Q: An arginine stands on a loop of bacterial glutamate 5-kinase, in a site it shares with a pair of tyrosines and a proline near the start of the chain. A 92-residue minibinder is modelled against that surface.

The target: MDCPCAARAGTLTVDAGAREAIVGGKRSLLPSGVRHVDGDFGRGDPVDLADAHGAVFARGLSAYDANELRRIAGRHTADIEAVLGYRYLDEAVHRDDLAVL

The starting binder: SPETERDYEEMKAYLKQQRKLLKKGKKEARKIREEGAPVEELLKIWRELRRYFKIVERKHFKHPRNKKVQKVAEKALRVYIKLNLIIIKIMA

Folding the sequences together gives this model.
């Protein structure tokens, strides 16, 4: 069954500082906090957020597709437009679209 | 360009359809919560809305630096995310 909840389309490996900001600070995941992108997913698709050890700590809806995220992973928000040629969202996963497990 | 203007107008029309589908999805979500309706109709609505979103997305990639096109694509994404959140919450 195709639906946004049936299976997570991918996994984002998140650095420790970004994990702390998300879990403790209820903040969005920015591209600068993304260390690795696994899977194939489109904009708006569900992804798991995992620490460096692979432990999933949150889930959210990705603002960019997998290829876009691979290109901007580790980059500051100010660099998104230079890398992609466009920018319409500052976050990889917005806090409103994110659930800590 | 004439192609860009045509794609922009088409994207706006698709966004309008996505908004209608989101409204239907919210109504169907209420039926599921309040009346125990099955989820299949909501998923049909989601598949159609996603199809329109993917069309808007493809047209955006044809004109990636055009600000008007970019804004429509962002709005279409926000509608798609809203429906995805509704479905995730219902099926949780």
């Amino acid at each position: 069954m195709d639906c946004p909840c049936a299976a997570r389309a991918g996994t984002l490996t998140v650095d420790a500082g970004a994990r702390e900001a998300i879990v403790g600070g209820k903040r969005s995941l920015l591209p600068s906090g993304v260390r690795h992108v696994d899977g194939d997913f489109g904009r708006g698709d569900p992804v798991d957020l995992a620490d460096a050890h692979g432990a999933v700590f949150a889930r959210g809806l990705s603002a960019y597709d997998a290829n876009e995220l691979r290109r901007i992973a580790g980059r500051h928000t100010a660099d998104i437009e230079a890398v992609l040629g466009y920018r319409y969202l500052d976050e990889a996963v917005h806090r409103d679209d994110l659930a800590v497990l | 360009s004439p192609e860009t203007e045509r794609d922009y107008e088409e994207m706006k029309a698709y966004l309008k359809q996505q908004r209608k589908l989101l409204k239907k999805g919210k109504k169907e979500a209420r039926k599921i919560r309040e009346e125990g309706a099955p989820v299949e109709e909501l998923l049909k609505i989601w598949r159609e809305l996603r199809r329109y979103f993917k069309i808007v997305e493809r047209k955006h990639f044809k004109h990636p630096r055009n600000k008007k096109v970019q804004k429509v694509a962002e709005k279409a994404l926000r509608v798609y995310i809203k429906l995805n959140l509704i479905i995730i919450k219902i099926m949780a």

How do they fit together?

A: The structures and effects described here all come from a model's prediction of the interface, and none is measured. The binder's second helix meets the target's Arg43 and the stretch from Asp2 to Pro4. Its third helix runs from the target's Tyr86 and Tyr88, past Gly44 and Leu61, to Pro4 and Cys5. Each mutant is compared with the template, the best design so far. Replacements always refer to the binder.

Q: What does N84D do, in the third helix?

A: Computed binding goes down. Asn84 rests against the target's Pro4 and Leu61 and hydrogen-bonds to the backbone of Gly44, whereas aspartate keeps only the Pro4 contact. The shapes are similar, so the likely trouble is a negative charge in a partly enclosed spot.

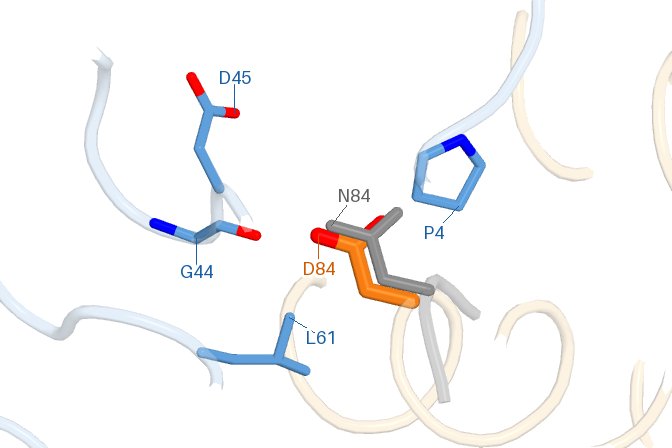
N84D beside the target's Pro4, Gly44, Asp45 and Leu61, with the old side chain gray, the new one orange and target residues blue. Only one of the repeated predictions is pictured each time, with dashes for its possible hydrogen bonds; the text follows the consensus of the predictions, so the two can differ.

Q: And N84L?

A: It is predicted to be strongly deleterious. The model cannot place this mutant on the target with confidence, so there are no new contacts to read. Leucine may be too bulky and nonpolar for a place beside the backbone of the target's Gly44.

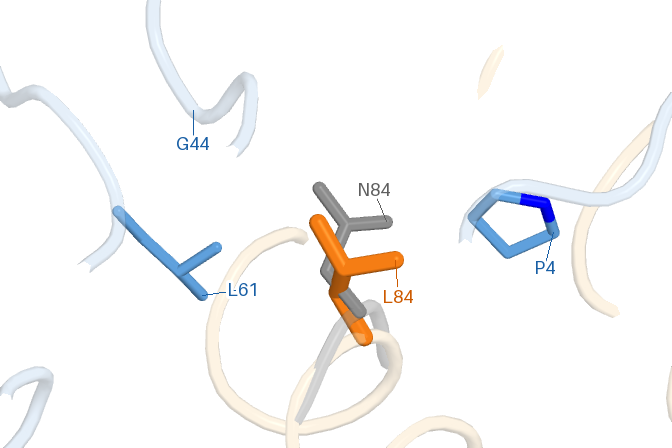
N84L with the target's Pro4, Gly44 and Leu61.

Q: How about N84I?

A: This mutant is far less likely to bind, by the model. Isoleucine touches the target's Pro4, Gly44 and Leu61, but cannot make asparagine's hydrogen bond. Further along, the binder's Gln70 loses its bond to the target's Arg87 backbone, and its Glu74 leaves Tyr88, suggesting that the branched side chain disturbs how the helix sits.

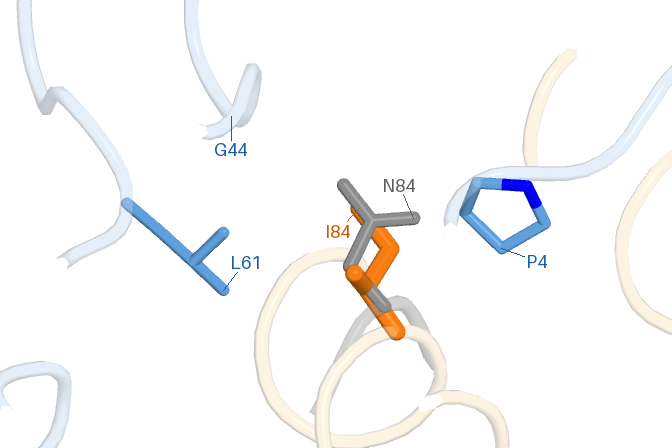
N84I and the neighboring target residues Pro4, Gly44 and Leu61.

Q: What happens with N84H?

A: Computed binding falls. Histidine preserves the contacts with the target's Pro4 and Leu61 and even the hydrogen bond to Gly44, so that bond alone is not enough. The binder's Ile88 loses touch with Pro4, which may mean that the ring takes up too much room.

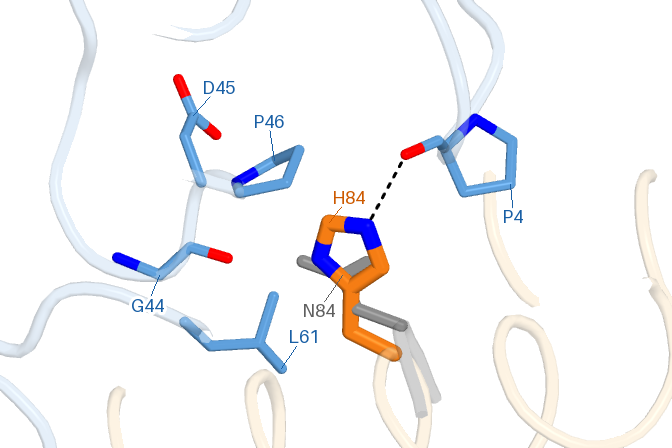
N84H among the target's Pro4, Gly44, Asp45, Pro46 and Leu61.

Q: A turn earlier in that helix, what about I81N?

A: The replacement is predicted to be deleterious. Ile81 lies against the target's Gly44, Leu61 and Asp97. Asparagine stays on Leu61 and hydrogen-bonds to Asp97, but gives up Gly44, and the binder's Leu85 slips off Leu61. The new bond apparently cannot repay the lost nonpolar packing.

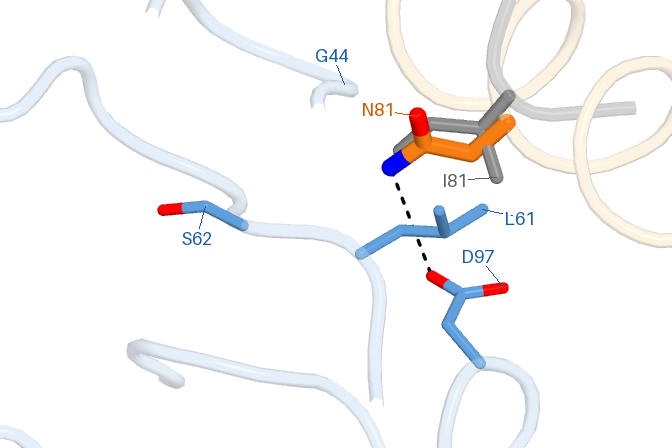
I81N with Gly44, Leu61, Ser62 and Asp97 of the target.

Q: What is the effect of L85P?

A: Computed binding drops sharply. Leu85 touches the target's Leu61 and Asp97, and proline retains only Leu61. The binder's Ile81 also loses Leu61, and its Tyr80 loses Gly44. Proline has no backbone amide hydrogen to give a helix, so it probably distorts this whole stretch.

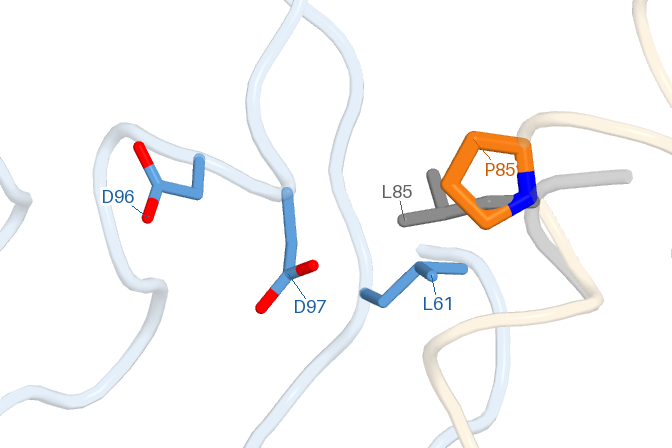
L85P near the target's Leu61, Asp96 and Asp97.

Q: Over in the second helix, how does E57L fare?

A: By the model, it is much less likely to bind. Glu57 lies against the target's Arg43 and forms a salt bridge with it, while the leucine mutant yields no reliable arrangement of the complex. Leaving the arginine without its charged partner is a plausible cause, even though the replacement also removes a negative charge from near the target's Asp65.

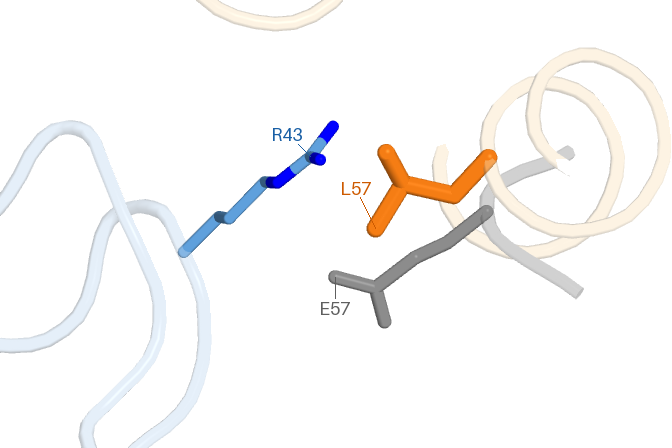
E57L and the target's Arg43.

Q: What about I87V, near the end of the third helix?

A: Computed binding goes up, and this mutant becomes the template. Both isoleucine and valine rest on the target's Pro4, so the contacts do not explain the gain. Valine is one carbon smaller and may simply fit more comfortably.

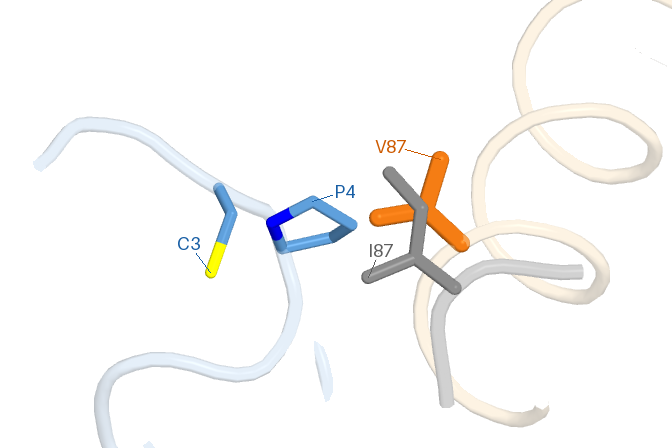
I87V beside the target's Cys3 and Pro4.

Q: With Val87 in place, what does F53V do?

A: It makes the design less likely to bind, by the model. In this template Phe53 only grazes the target's Arg43, and valine has no lasting contact with the target. Neighbors shift too: the binder's His60 trades a hydrogen bond with Tyr88 for one with Arg43, and its Gln70 leaves Tyr86. The ring may help position the residues around it.

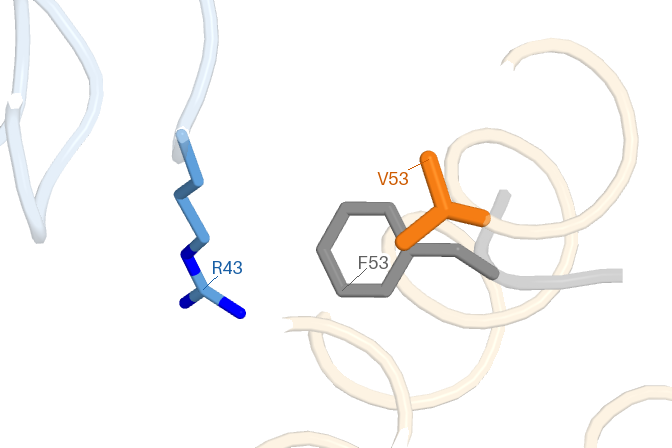
F53V with Arg43 of the target.

Q: And Q70L, early in the third helix?

A: That is predicted to be neutral, so Gln70 stays. Glutamine touches the target's Tyr86 and hydrogen-bonds to the Arg87 backbone. Leucine gives up the bond but lies against both Tyr86 and Tyr88, apparently an even trade.

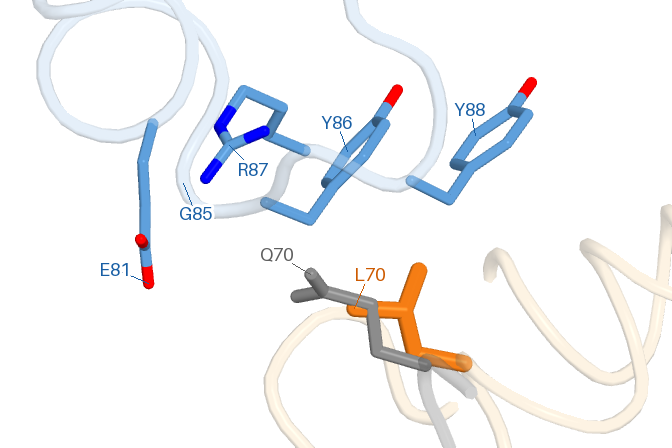
Q70L with the target's Glu81, Gly85, Tyr86, Arg87 and Tyr88.

Q: How does F61W turn out?

A: Computed binding goes down. Phe61 touches both Arg43 and Tyr86 of the target, while tryptophan keeps only Arg43. The binder's Glu57 also ends up near the like charge of the target's Asp65. The larger ring seems a poorer fit between the arginine and the tyrosine.

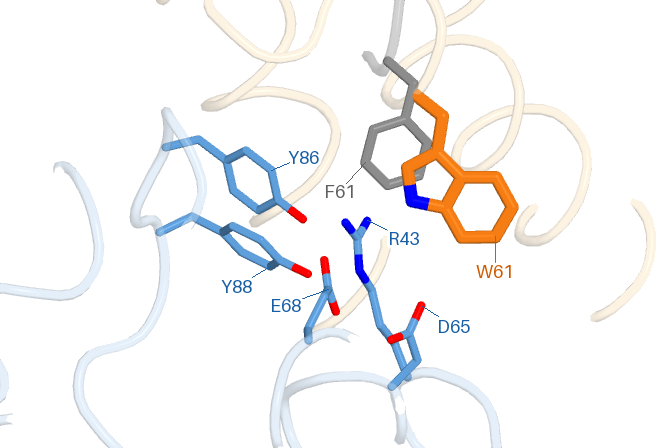
F61W among the target's Arg43, Asp65, Glu68, Tyr86 and Tyr88.

Q: What comes of A73M, in the third helix?

A: It is predicted to be beneficial, and Met73 joins Val87 in the template. Alanine hardly reaches the target's Tyr88, but the long, flexible methionine lies against it, and the binder's Leu77 gains a contact with Leu89. The added nonpolar packing appears to outweigh the loss of hydrogen bonds from the binder's His60 to Tyr88 and from its Gln70 to the Arg87 backbone.

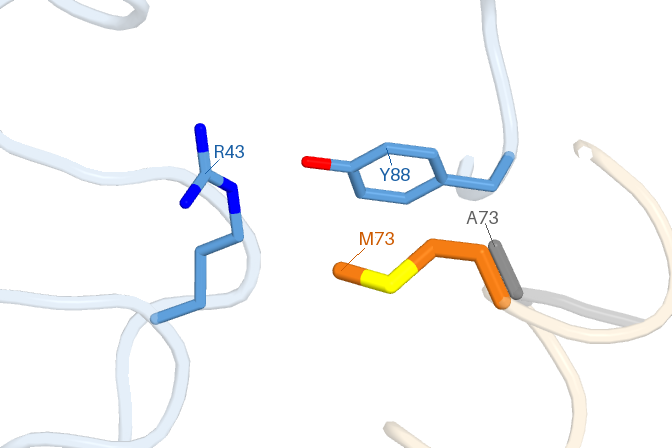
A73M with the target's Arg43 and Tyr88.

Q: What about A37V, in a loop?

A: Computed binding is essentially unchanged, and the template keeps alanine. Neither side chain makes a persistent contact with the target, so a little extra bulk here presumably has nothing to act on.

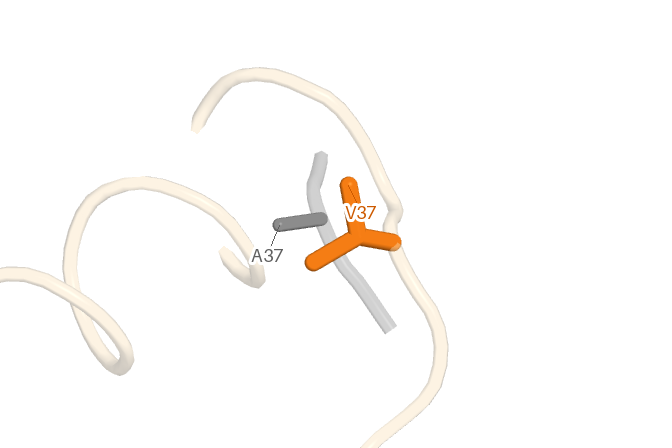
A37V, with no target residue near enough to be drawn.

Q: Back at position 84, what does N84S do?

A: The mutant is about as likely to bind as the template, by the model, and Asn84 is retained. Serine keeps the contact with the target's Pro4 but loses the hydrogen bond to Gly44, against which the binder's Tyr80 now settles. That bond is therefore dispensable, at least in this template. Taken together, the replacements here suggest that the position needs a small, uncharged, polar side chain.

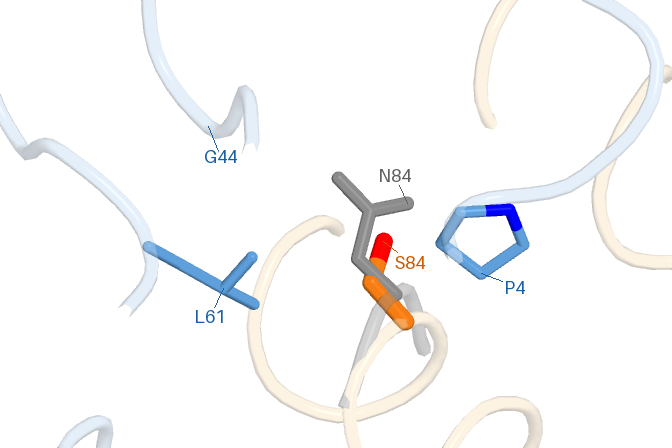
N84S beside Pro4, Gly44 and Leu61 of the target.

Q: And R65Y, in the loop between the second and third helices?

A: The prediction is neutral, and it is not carried forward. Arg65 only brushes the target's Gly85, while tyrosine rests on it. A glycine at the rim probably offers too little surface for the ring to matter.

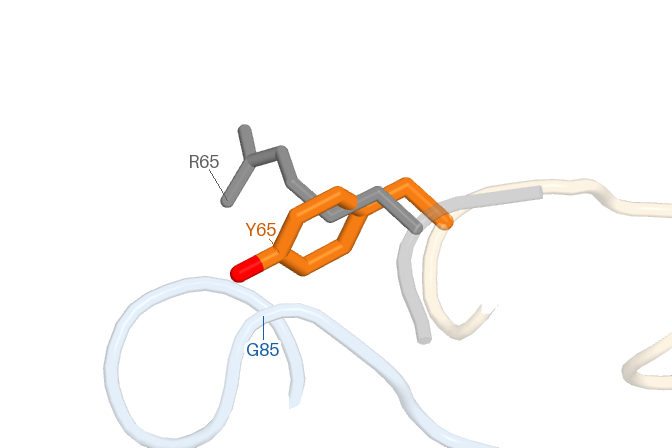
R65Y and the target's Gly85.

Q: How does R78F do, in the third helix?

A: Computed binding holds about level, leaving the template as it is. Arg78 makes only glancing contact with the target's Leu89, and phenylalanine finds no regular partner. This position seems to lie outside the working interface.

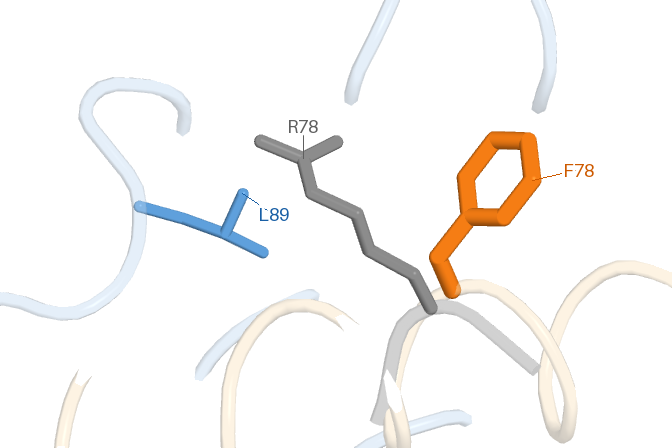
R78F with the target's Leu89.

Q: What does the loop replacement P64V give?

A: It is predicted to be neutral, so proline remains. Pro64 skims the target's Gly85 and Tyr86, and valine sits more fully on Tyr86. Any gain from that contact may be offset by a looser loop.

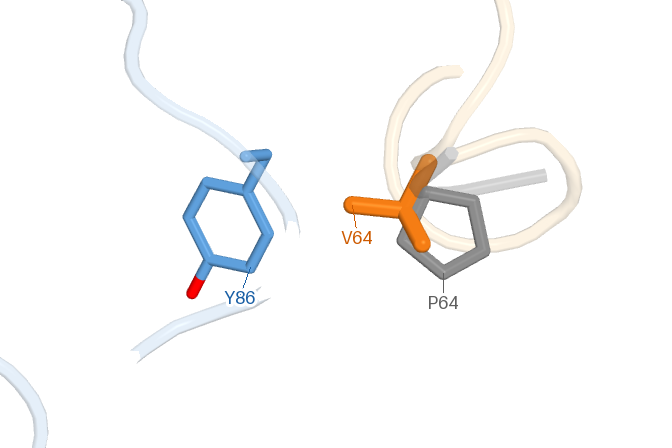
P64V next to the target's Tyr86.

Q: What about E57D?

A: This mutant is less likely to bind, by the model. Aspartate keeps both the packing and the salt bridge with the target's Arg43, so the contacts give no clear reason. Its shorter reach may strain the pairing, and it is less suited to a helix than glutamate. Charge alone does not appear sufficient here.

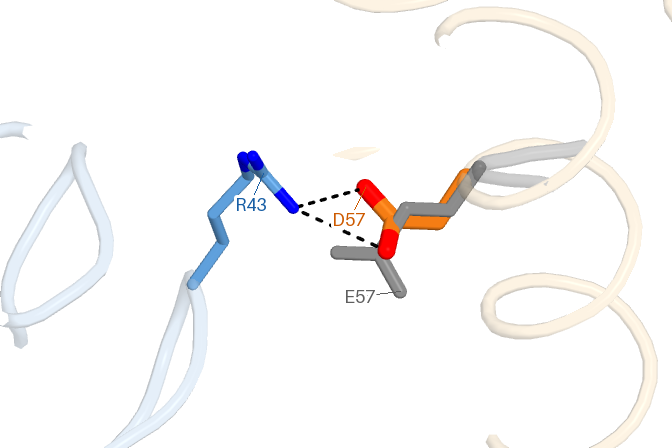
E57D with the target's Arg43.

Q: And L77N, in the middle of the third helix?

A: Computed binding falls steeply. Leu77 nestles among the target's Arg43, Ala63, Tyr88 and Leu89. Asparagine keeps Tyr88 and hydrogen-bonds to the Ala63 backbone, but loses Arg43 and Leu89, and the binder's His60 comes away from Tyr88. As at position 81, a new hydrogen bond seems a poor substitute for nonpolar packing.

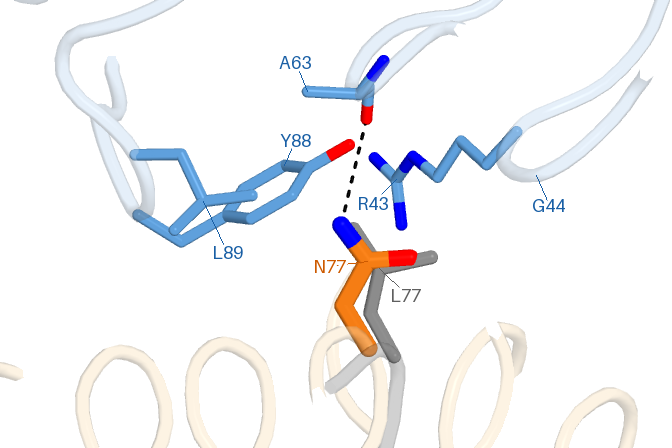
L77N among the target's Arg43, Gly44, Ala63, Tyr88 and Leu89.

Q: Which design comes out best overall?

A: The one carrying A73M+I87V. By the model it is far more likely to bind than the starting design, and its interface is predicted with confidence.

Its sequence: SPETERDYEEMKAYLKQQRKLLKKGKKEARKIREEGAPVEELLKIWRELRRYFKIVERKHFKHPRNKKVQKVMEKALRVYIKLNLIVIKIMA

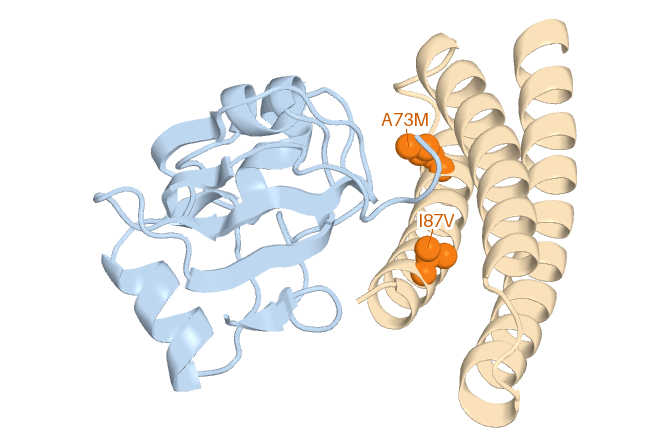
The whole final complex, with the target pale blue, the binder pale orange and the side chains that differ from the start as orange spheres.

Q: What does this target want from a binder?

A: The predictions favor a nonpolar stripe along the binder's third helix. Leu77 fills the space by the target's Ala63 and Tyr88, Met73 reaches Tyr88, Ile81 and Leu85 cover Leu61, and the compact Val87 sits on Pro4. Within that stripe, position 84 does best with something small, polar and uncharged, asparagine or serine.

On the second helix, they favor glutamate at 57 to pair with the target's Arg43, and phenylalanine at 53 and 61 beside it. The binder's Trp46, His60, Lys67, Glu74, Ile88 and Met91 also contact the target in the final model, but no mutant tests them. Positions 37, 64, 65, 70 and 78 each tolerate the replacement tried.

The predictions argue against trading the packing at 77 or 81 for a hydrogen bond, putting proline at 85, shrinking the ring at 53 or enlarging it at 61, shortening or removing the acid at 57, and placing a negative charge or extra bulk at 84.